# Substitutions in a minibinder against TsaE

The target is the bacterial tRNA threonylcarbamoyladenosine biosynthesis protein TsaE.

Target sequence: MVNDIILAQNNAALGNNLAVNINLSQPILLADETATLAAGVKLSQSVVANLVIFLHGDLGAGKTTFTRGLLQGLGFKGKVKSPTYTLVEPYPFNNLSVYHFDLYRFIDEEEWEAAGFREYFNASSICLIEWPEKAGYLLPEPDIHVHLIHDALQRKIQFSANTPRGEQCLAKQNM

Starting binder sequence: MLEEVREELERLWDEVLEEARKRGKKERRKEAHRSAYRALRSPDVDEMRRAIAILRILRERLRQ

Backbone model:
Amino acid sequence: MVNDIILAQNNAALGNNLAVNINLSQPILLADETATLAAGVKLSQSVVANLVIFLHGDLGAGKTTFTRGLLQGLGFKGKVKSPTYTLVEPYPFNNLSVYHFDLYRFIDEEEWEAAGFREYFNASSICLIEWPEKAGYLLPEPDIHVHLIHDALQRKIQFSANTPRGEQCLAKQNM
Amino acid sequence: MLEEVREELERLWDEVLEEARKRGKKERRKEAHRSAYRALRSPDVDEMRRAIAILRILRERLRQ
């Protein structure tokens, strides 16, 4: 019982363990990749501008699939792939912009400032961050943590809110 | 005006980051980022002025 909670945190927690313990949702079992996509679509129905979302999970856990679902739910119709080499891909919409970061290959703090990444975190944006631990303090505090697990036994997703804005977003979707 | 306070905060943020980078003071860069992000994501003049005050203190300490 208690060990299950600790094991779940260990399985989810290659990233920001200190930030994850505030308000974890119940884990949601996902039948397949289509369910991961649907979870992204569902969250898209309650997101607002000025959001920072951290996506936690190992390679193949579904971070980009979830992002694709969220972008599709906002009306994007193109292909979505992780910007592993460019670090960020912008998706402009009428009233906000979504920025999809993949920081897997990020190393150089000076590059963060030189690329102007600070500007992407503003009142008109939603930022979805894969591998947020790679940038650490260069990132603002997130509003929402998304934990994705895909192992040999199951696929699941778990949300936690880190701010009142994140709480409102998740509560509207019972997530 | 809120826009003028925001611009002052961003200029000071850049200055503090550059000074801290030159001197190898990573903890000062961390503090600057935390303070500035918190203020800029809140459209509240008092939060921005508080961050400006913090950044001015950091700048002063870096110059000593």

All structures and binding outcomes described here are computational predictions, and none has been measured.

(1) Y37E, in binder helix 2, ranks far lower than the starting design, which remains the reference. Tyr37 lies against target Arg118, Phe121, Leu138, Leu139 and Pro140 and hydrogen-bonds to the Leu138 backbone. The variant cannot be placed reliably, probably because a short, charged side chain suits this largely nonpolar patch poorly.

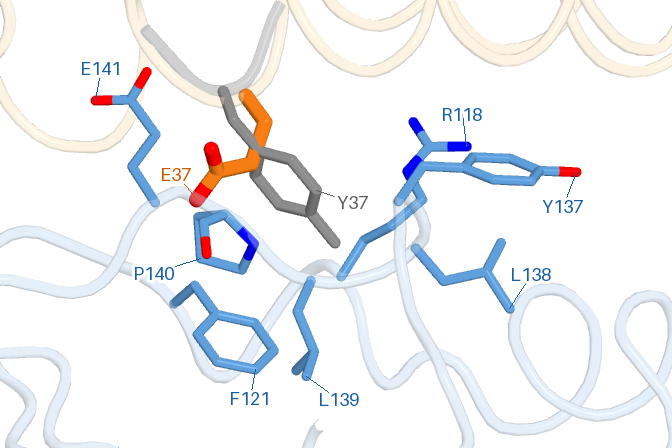
Y37E laid onto the reference pose, with the old side chain gray, the new one orange and target residues, including Arg118, Phe121 and Leu138, blue. In every panel, a dashed line is a polar contact in that particular model; the text follows the consensus of the predictions, so the two can differ.

(2) K26E, in helix 2, leaves predicted binding about the same and is not kept. Glutamate preserves contact with target Tyr137 but loses the salt bridge to Glu109, while binder Tyr37 gains a hydrogen bond to target Trp112. The bridge appears dispensable or compensated.

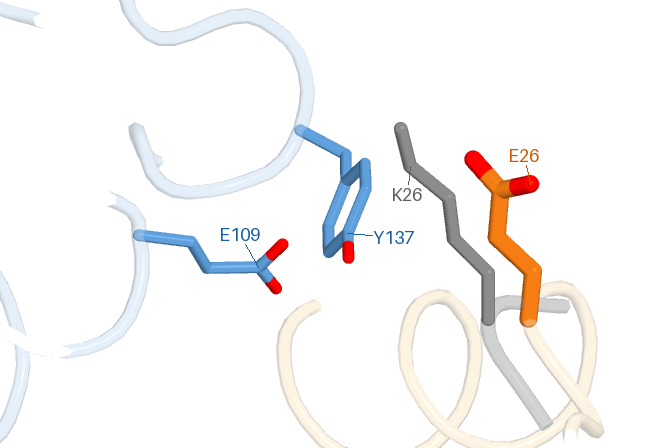
K26E beside target Glu109 and Tyr137.

(3) With R29V, in helix 2, the modelled interface improves greatly, and this design becomes the reference. A salt bridge to target Glu109 gives way to packing against Tyr137. Binder Arg21 now pairs with Glu109, and binder Leu17 meets target Glu113, although binder Lys30 loses its Tyr137 contact and His33 its hydrogen bond to Glu113. A compact nonpolar group plausibly suits the aromatic ring while freeing Glu109 for another partner.

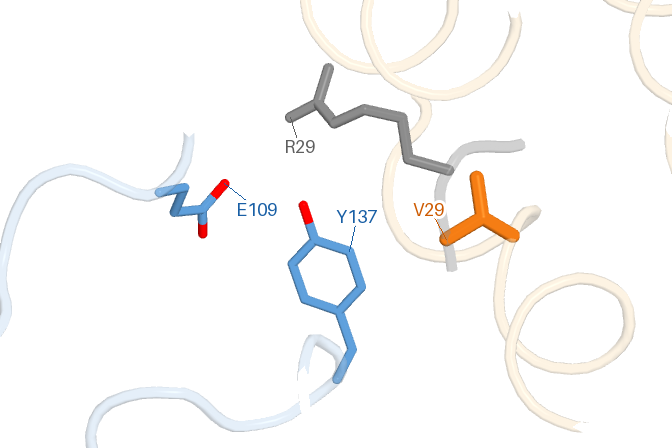
R29V with target Glu109 and Tyr137.

(4) W13N, in helix 1, is expected to reduce affinity sharply and is discarded. Tryptophan rests against target Arg118, whereas the asparagine variant has no dependable bound arrangement. A small amide probably cannot replace the broad aromatic face offered to the arginine.

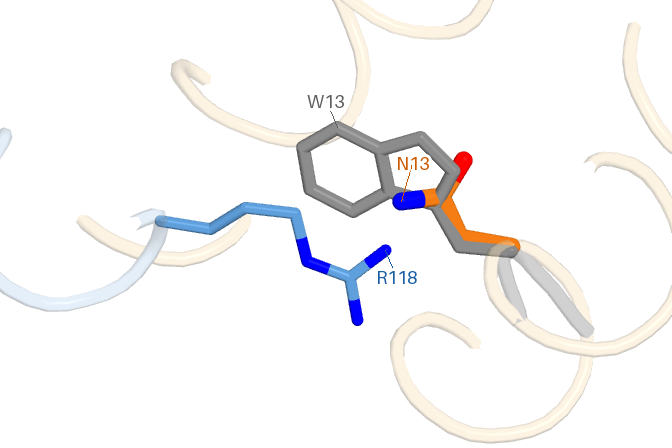
W13N superimposed on the reference pose, near target Arg118.

(5) Predicted binding is much weaker with R21Y, in helix 1, so arginine stays. Arg21 forms salt bridges with target Glu109 and Glu113, contacts Glu110, and hydrogen-bonds to Tyr137 and the Glu109 backbone. The variant's placement is uncertain, but neutral tyrosine cannot supply the charge that complements this acidic cluster.

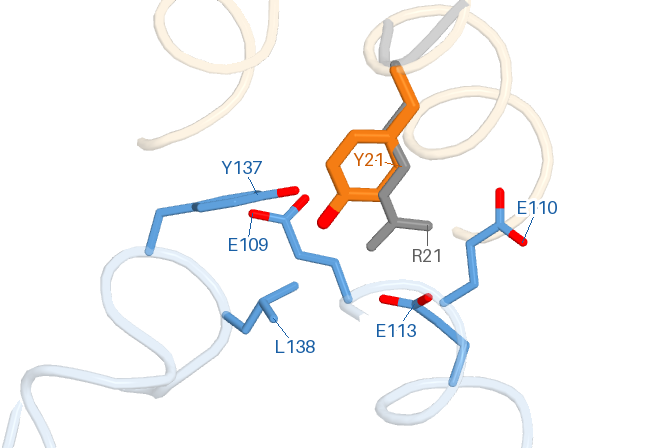
R21Y overlaid on the reference pose, with target Glu109, Glu110 and Glu113.

(6) L17R, in helix 1, ranks far lower and is rejected. Leucine simply packs against target Glu113, while arginine adds salt bridges to Glu109 and Glu113. However, binder Arg21 loses those same bridges, and like charges meet: Arg17 approaches target Arg118, and binder Asp14 approaches Glu113. The added charge seems to compete with an existing network.

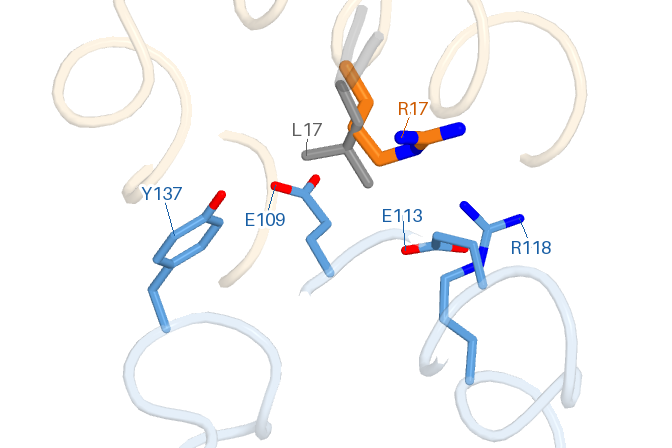
L17R among target Glu109, Glu113 and Arg118.

(7) E10F, in helix 1, is expected to enhance affinity and joins R29V in the reference. Glu10 sits near the like-charged target Glu119, whereas phenylalanine packs against both Arg118 and Glu119. Relieved repulsion and added packing probably outweigh the loss of binder Lys26's bridge to target Glu109 and Arg21's contact with Glu110.

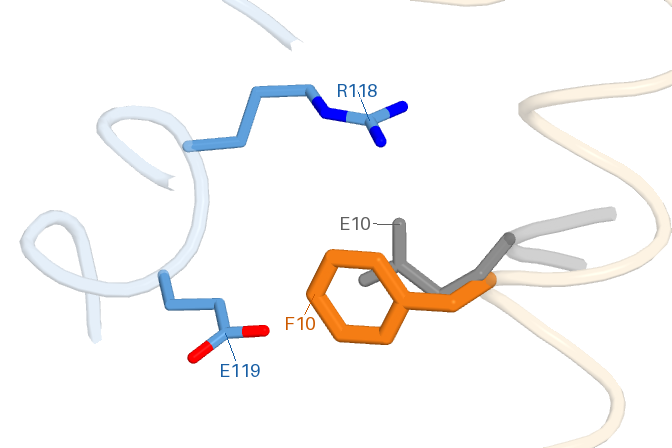
E10F beside target Arg118 and Glu119.

(8) The modelled interface deteriorates markedly with W13E, in helix 1, and the reference stands. Glutamate still contacts target Arg118 and even adds a salt bridge to it. Taken with W13N, this suggests that tryptophan's large ring matters more here than polarity or charge pairing.

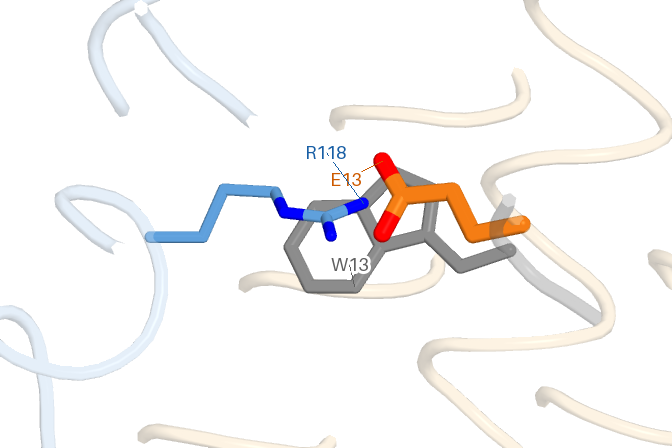
W13E next to target Arg118.

(9) L17H, in helix 1, gives weaker predicted binding and is dropped. Histidine replaces leucine's packing against target Glu113 with a hydrogen bond, and binder Arg21 no longer lies against target Glu109. As with L17R, a new polar contact apparently fails to repay the disturbance to Arg21.

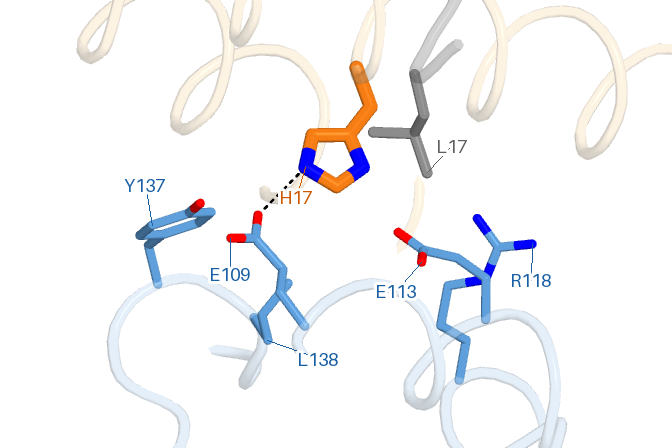
L17H with target Glu109, Glu113 and Arg118.

(10) F10Q and R21K in helix 1, combined with L40W in helix 2, rank far lower, and none is retained. Gln10 only grazes target Glu119, giving up phenylalanine's packing. Lys21 lacks arginine's bridges to target Glu109 and Glu113 despite its charge, and binder Leu17 loses contact with Glu113. Trp40 reaches target Glu119, where leucine made only marginal contacts nearby. The helix 1 losses are a likely cause, but the individual effects cannot be separated.

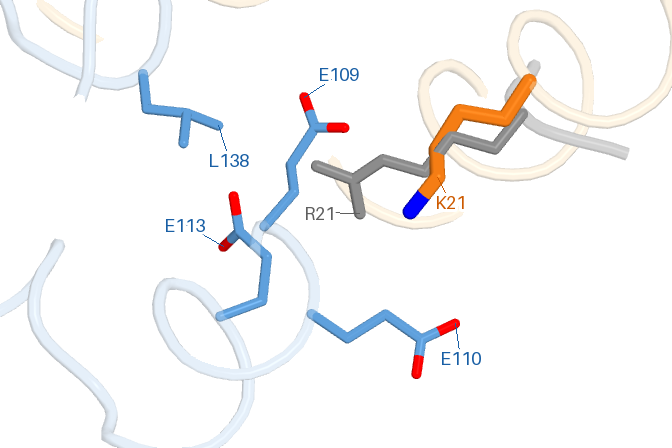
R21K near target Glu109, Glu110 and Glu113.

(11) P43A, in a binder loop, ranks about level with the reference and is not adopted. Proline and alanine alike only brush target Ala123, consistent with a peripheral position.

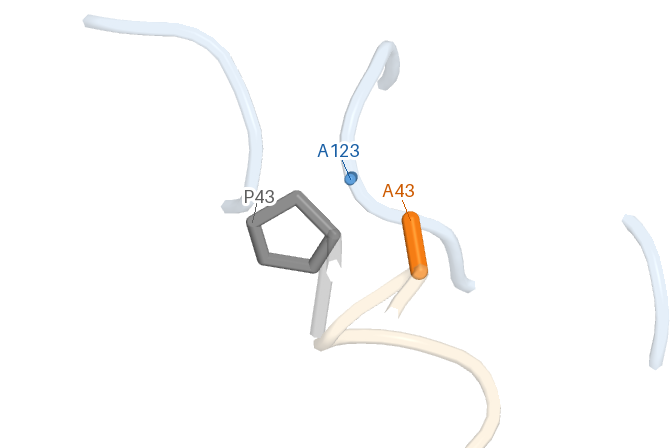
P43A beside target Ala123.

(12) Together, F10N in helix 1 and Y37K and R41W in helix 2 make predicted binding far weaker, leaving the reference unchanged. They remove Phe10's ring from target Arg118 and Glu119, Tyr37's ring from the nonpolar patch, and the Arg41 side chain that bonds to target Asn50, Glu141 and Asp143. No reliable complex emerges, and no single substitution can be blamed.

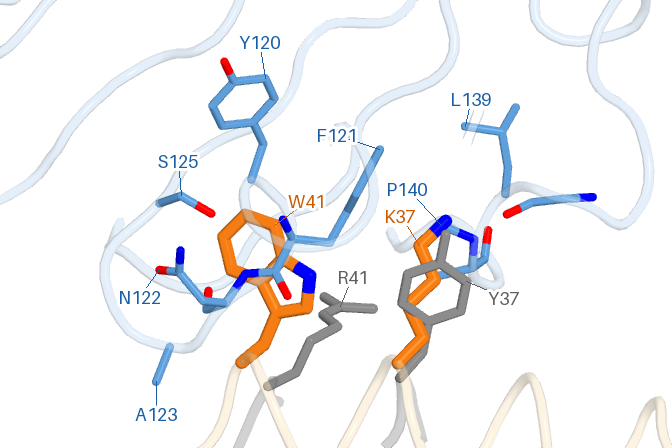
R41W and Y37K laid onto the reference pose, with target Phe121, Asn122, Leu138 and Pro140.

(13) The modelled interface improves with L12A in helix 1, H33V in helix 2 and P43G in the loop, and all three enter the reference. Position 12 has no persistent target contact before or after, and Gly43 loses a marginal one. Val33 scarcely reaches target Tyr137, whereas histidine packs against Tyr137 and Leu138. Elsewhere, binder Arg21 and Lys26 gain a hydrogen bond and a salt bridge, respectively, to target Glu109. Binder Arg34 meets target Glu141 as Arg41 loses its hydrogen bond there. Contacts at the substituted positions do not explain the gain, which may be indirect and belongs to the combination.

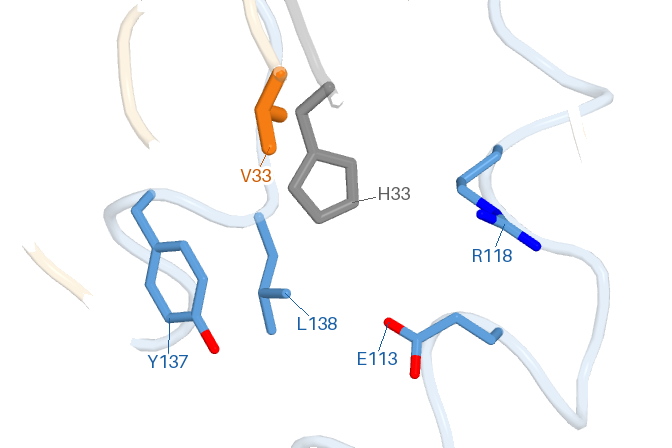
H33V with target Glu113, Tyr137 and Leu138.

(14) L17G, in helix 1, ranks lower and is set aside. Glycine gives up most of the contact with target Glu113, and binder Arg21 shifts from target Glu109 to Glu110. Every single substitution at position 17 so far disturbs Arg21, suggesting that leucine helps position it. Glycine may also destabilize the helix.

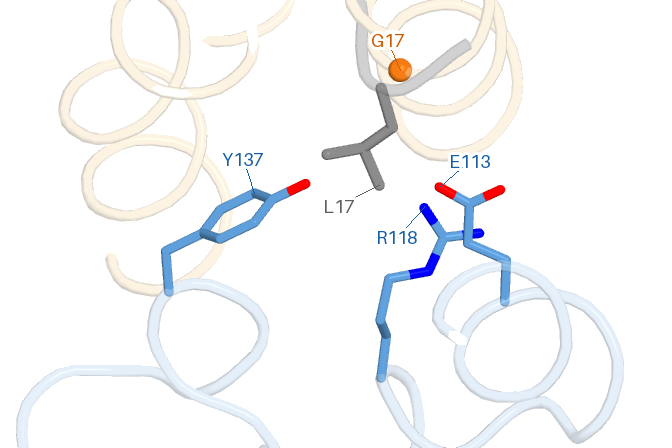
L17G near target Glu113, Arg118 and Tyr137.

(15) R41L, in helix 2, is expected to reduce affinity, so arginine is retained. Leucine keeps the packing against target Phe121 and Asn122 but loses the hydrogen bonds to Asn50 and the salt bridge to Asp143. Arginine's charged tip thus appears to contribute beyond packing alone.

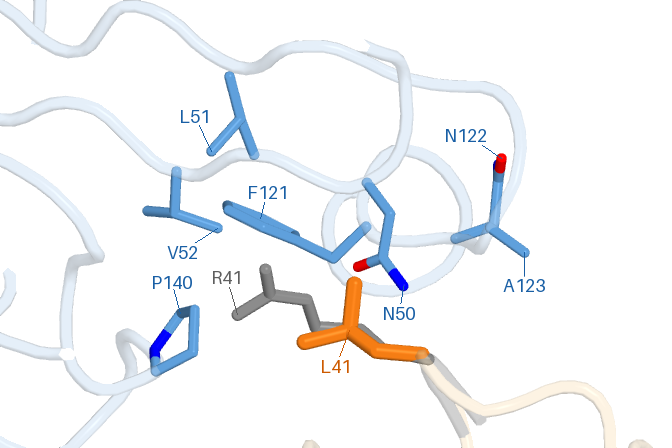
R41L with target Asn50, Phe121 and Asn122.

(16) With D14H and L17Q in helix 1 and L40M in helix 2, the modelled interface deteriorates severely, and the reference holds. Asp14 ordinarily pairs with target Arg118 and Leu17 lies against Glu113, while Leu40 hardly engages the target. The variant has no trustworthy placement. Losing the salt bridge and the leucine are plausible causes, though neither is isolated here.

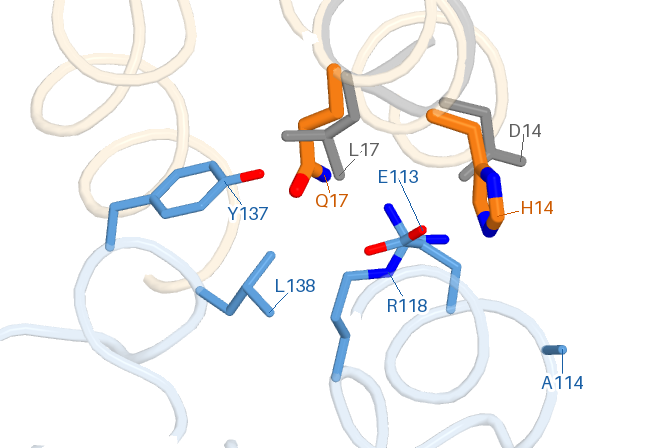
L17Q and D14H overlaid on the reference pose, near target Glu113 and Arg118.

(17) Predicted binding is essentially unchanged by K30Q, in helix 2, which is not carried forward. Both side chains only skim target Tyr137, and a new salt bridge between binder Arg38 and target Glu141 brings no evident benefit.

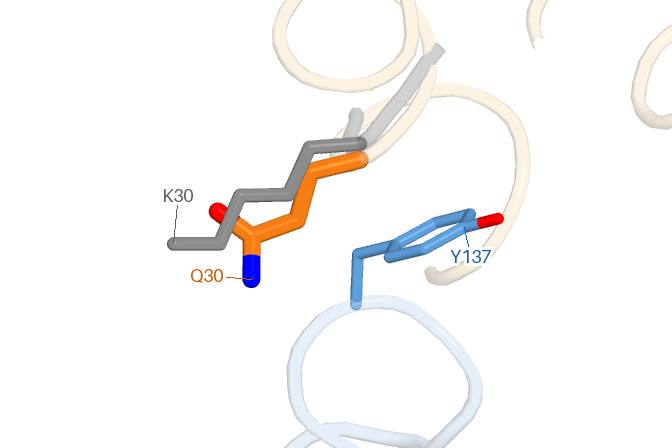
K30Q beside target Tyr137.

Design 13 is the best overall. It carries E10F, L12A, R29V, H33V and P43G, ranks far higher than the start and has a confidently predicted interface.

Final binder sequence: MLEEVREELFRAWDEVLEEARKRGKKERVKEAVRSAYRALRSGDVDEMRRAIAILRILRERLRQ

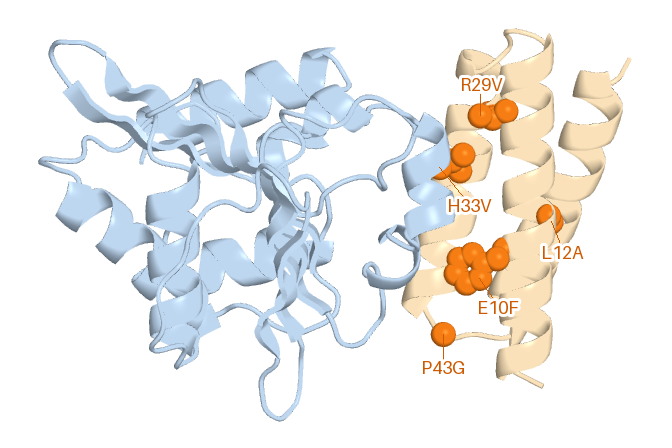
The final complex, with the target pale blue, the binder pale orange and side chains that differ from the start as orange spheres.

On binder helix 1, the predictions favor aromatic Phe10 and Trp13 and acidic Asp14 around target Arg118, with nonpolar Leu17 and cationic Arg21 facing the acidic region around target Glu109 and Glu113. On helix 2, they favor compact, nonpolar Val29 against target Tyr137, the ring and hydroxyl of Tyr37 in the patch formed by target Phe121 and Leu138 to Pro140, and Arg41 reaching target Asn50 and Asp143. Binder positions 26, 30 and 43 tolerate the substitutions tried. The predictions disfavor an acidic residue beside target Glu119, small polar replacements for binder Trp13 or Tyr37, uncharged replacements for Arg21 or Arg41, and changes at Leu17 that disturb Arg21, even when they add a salt bridge.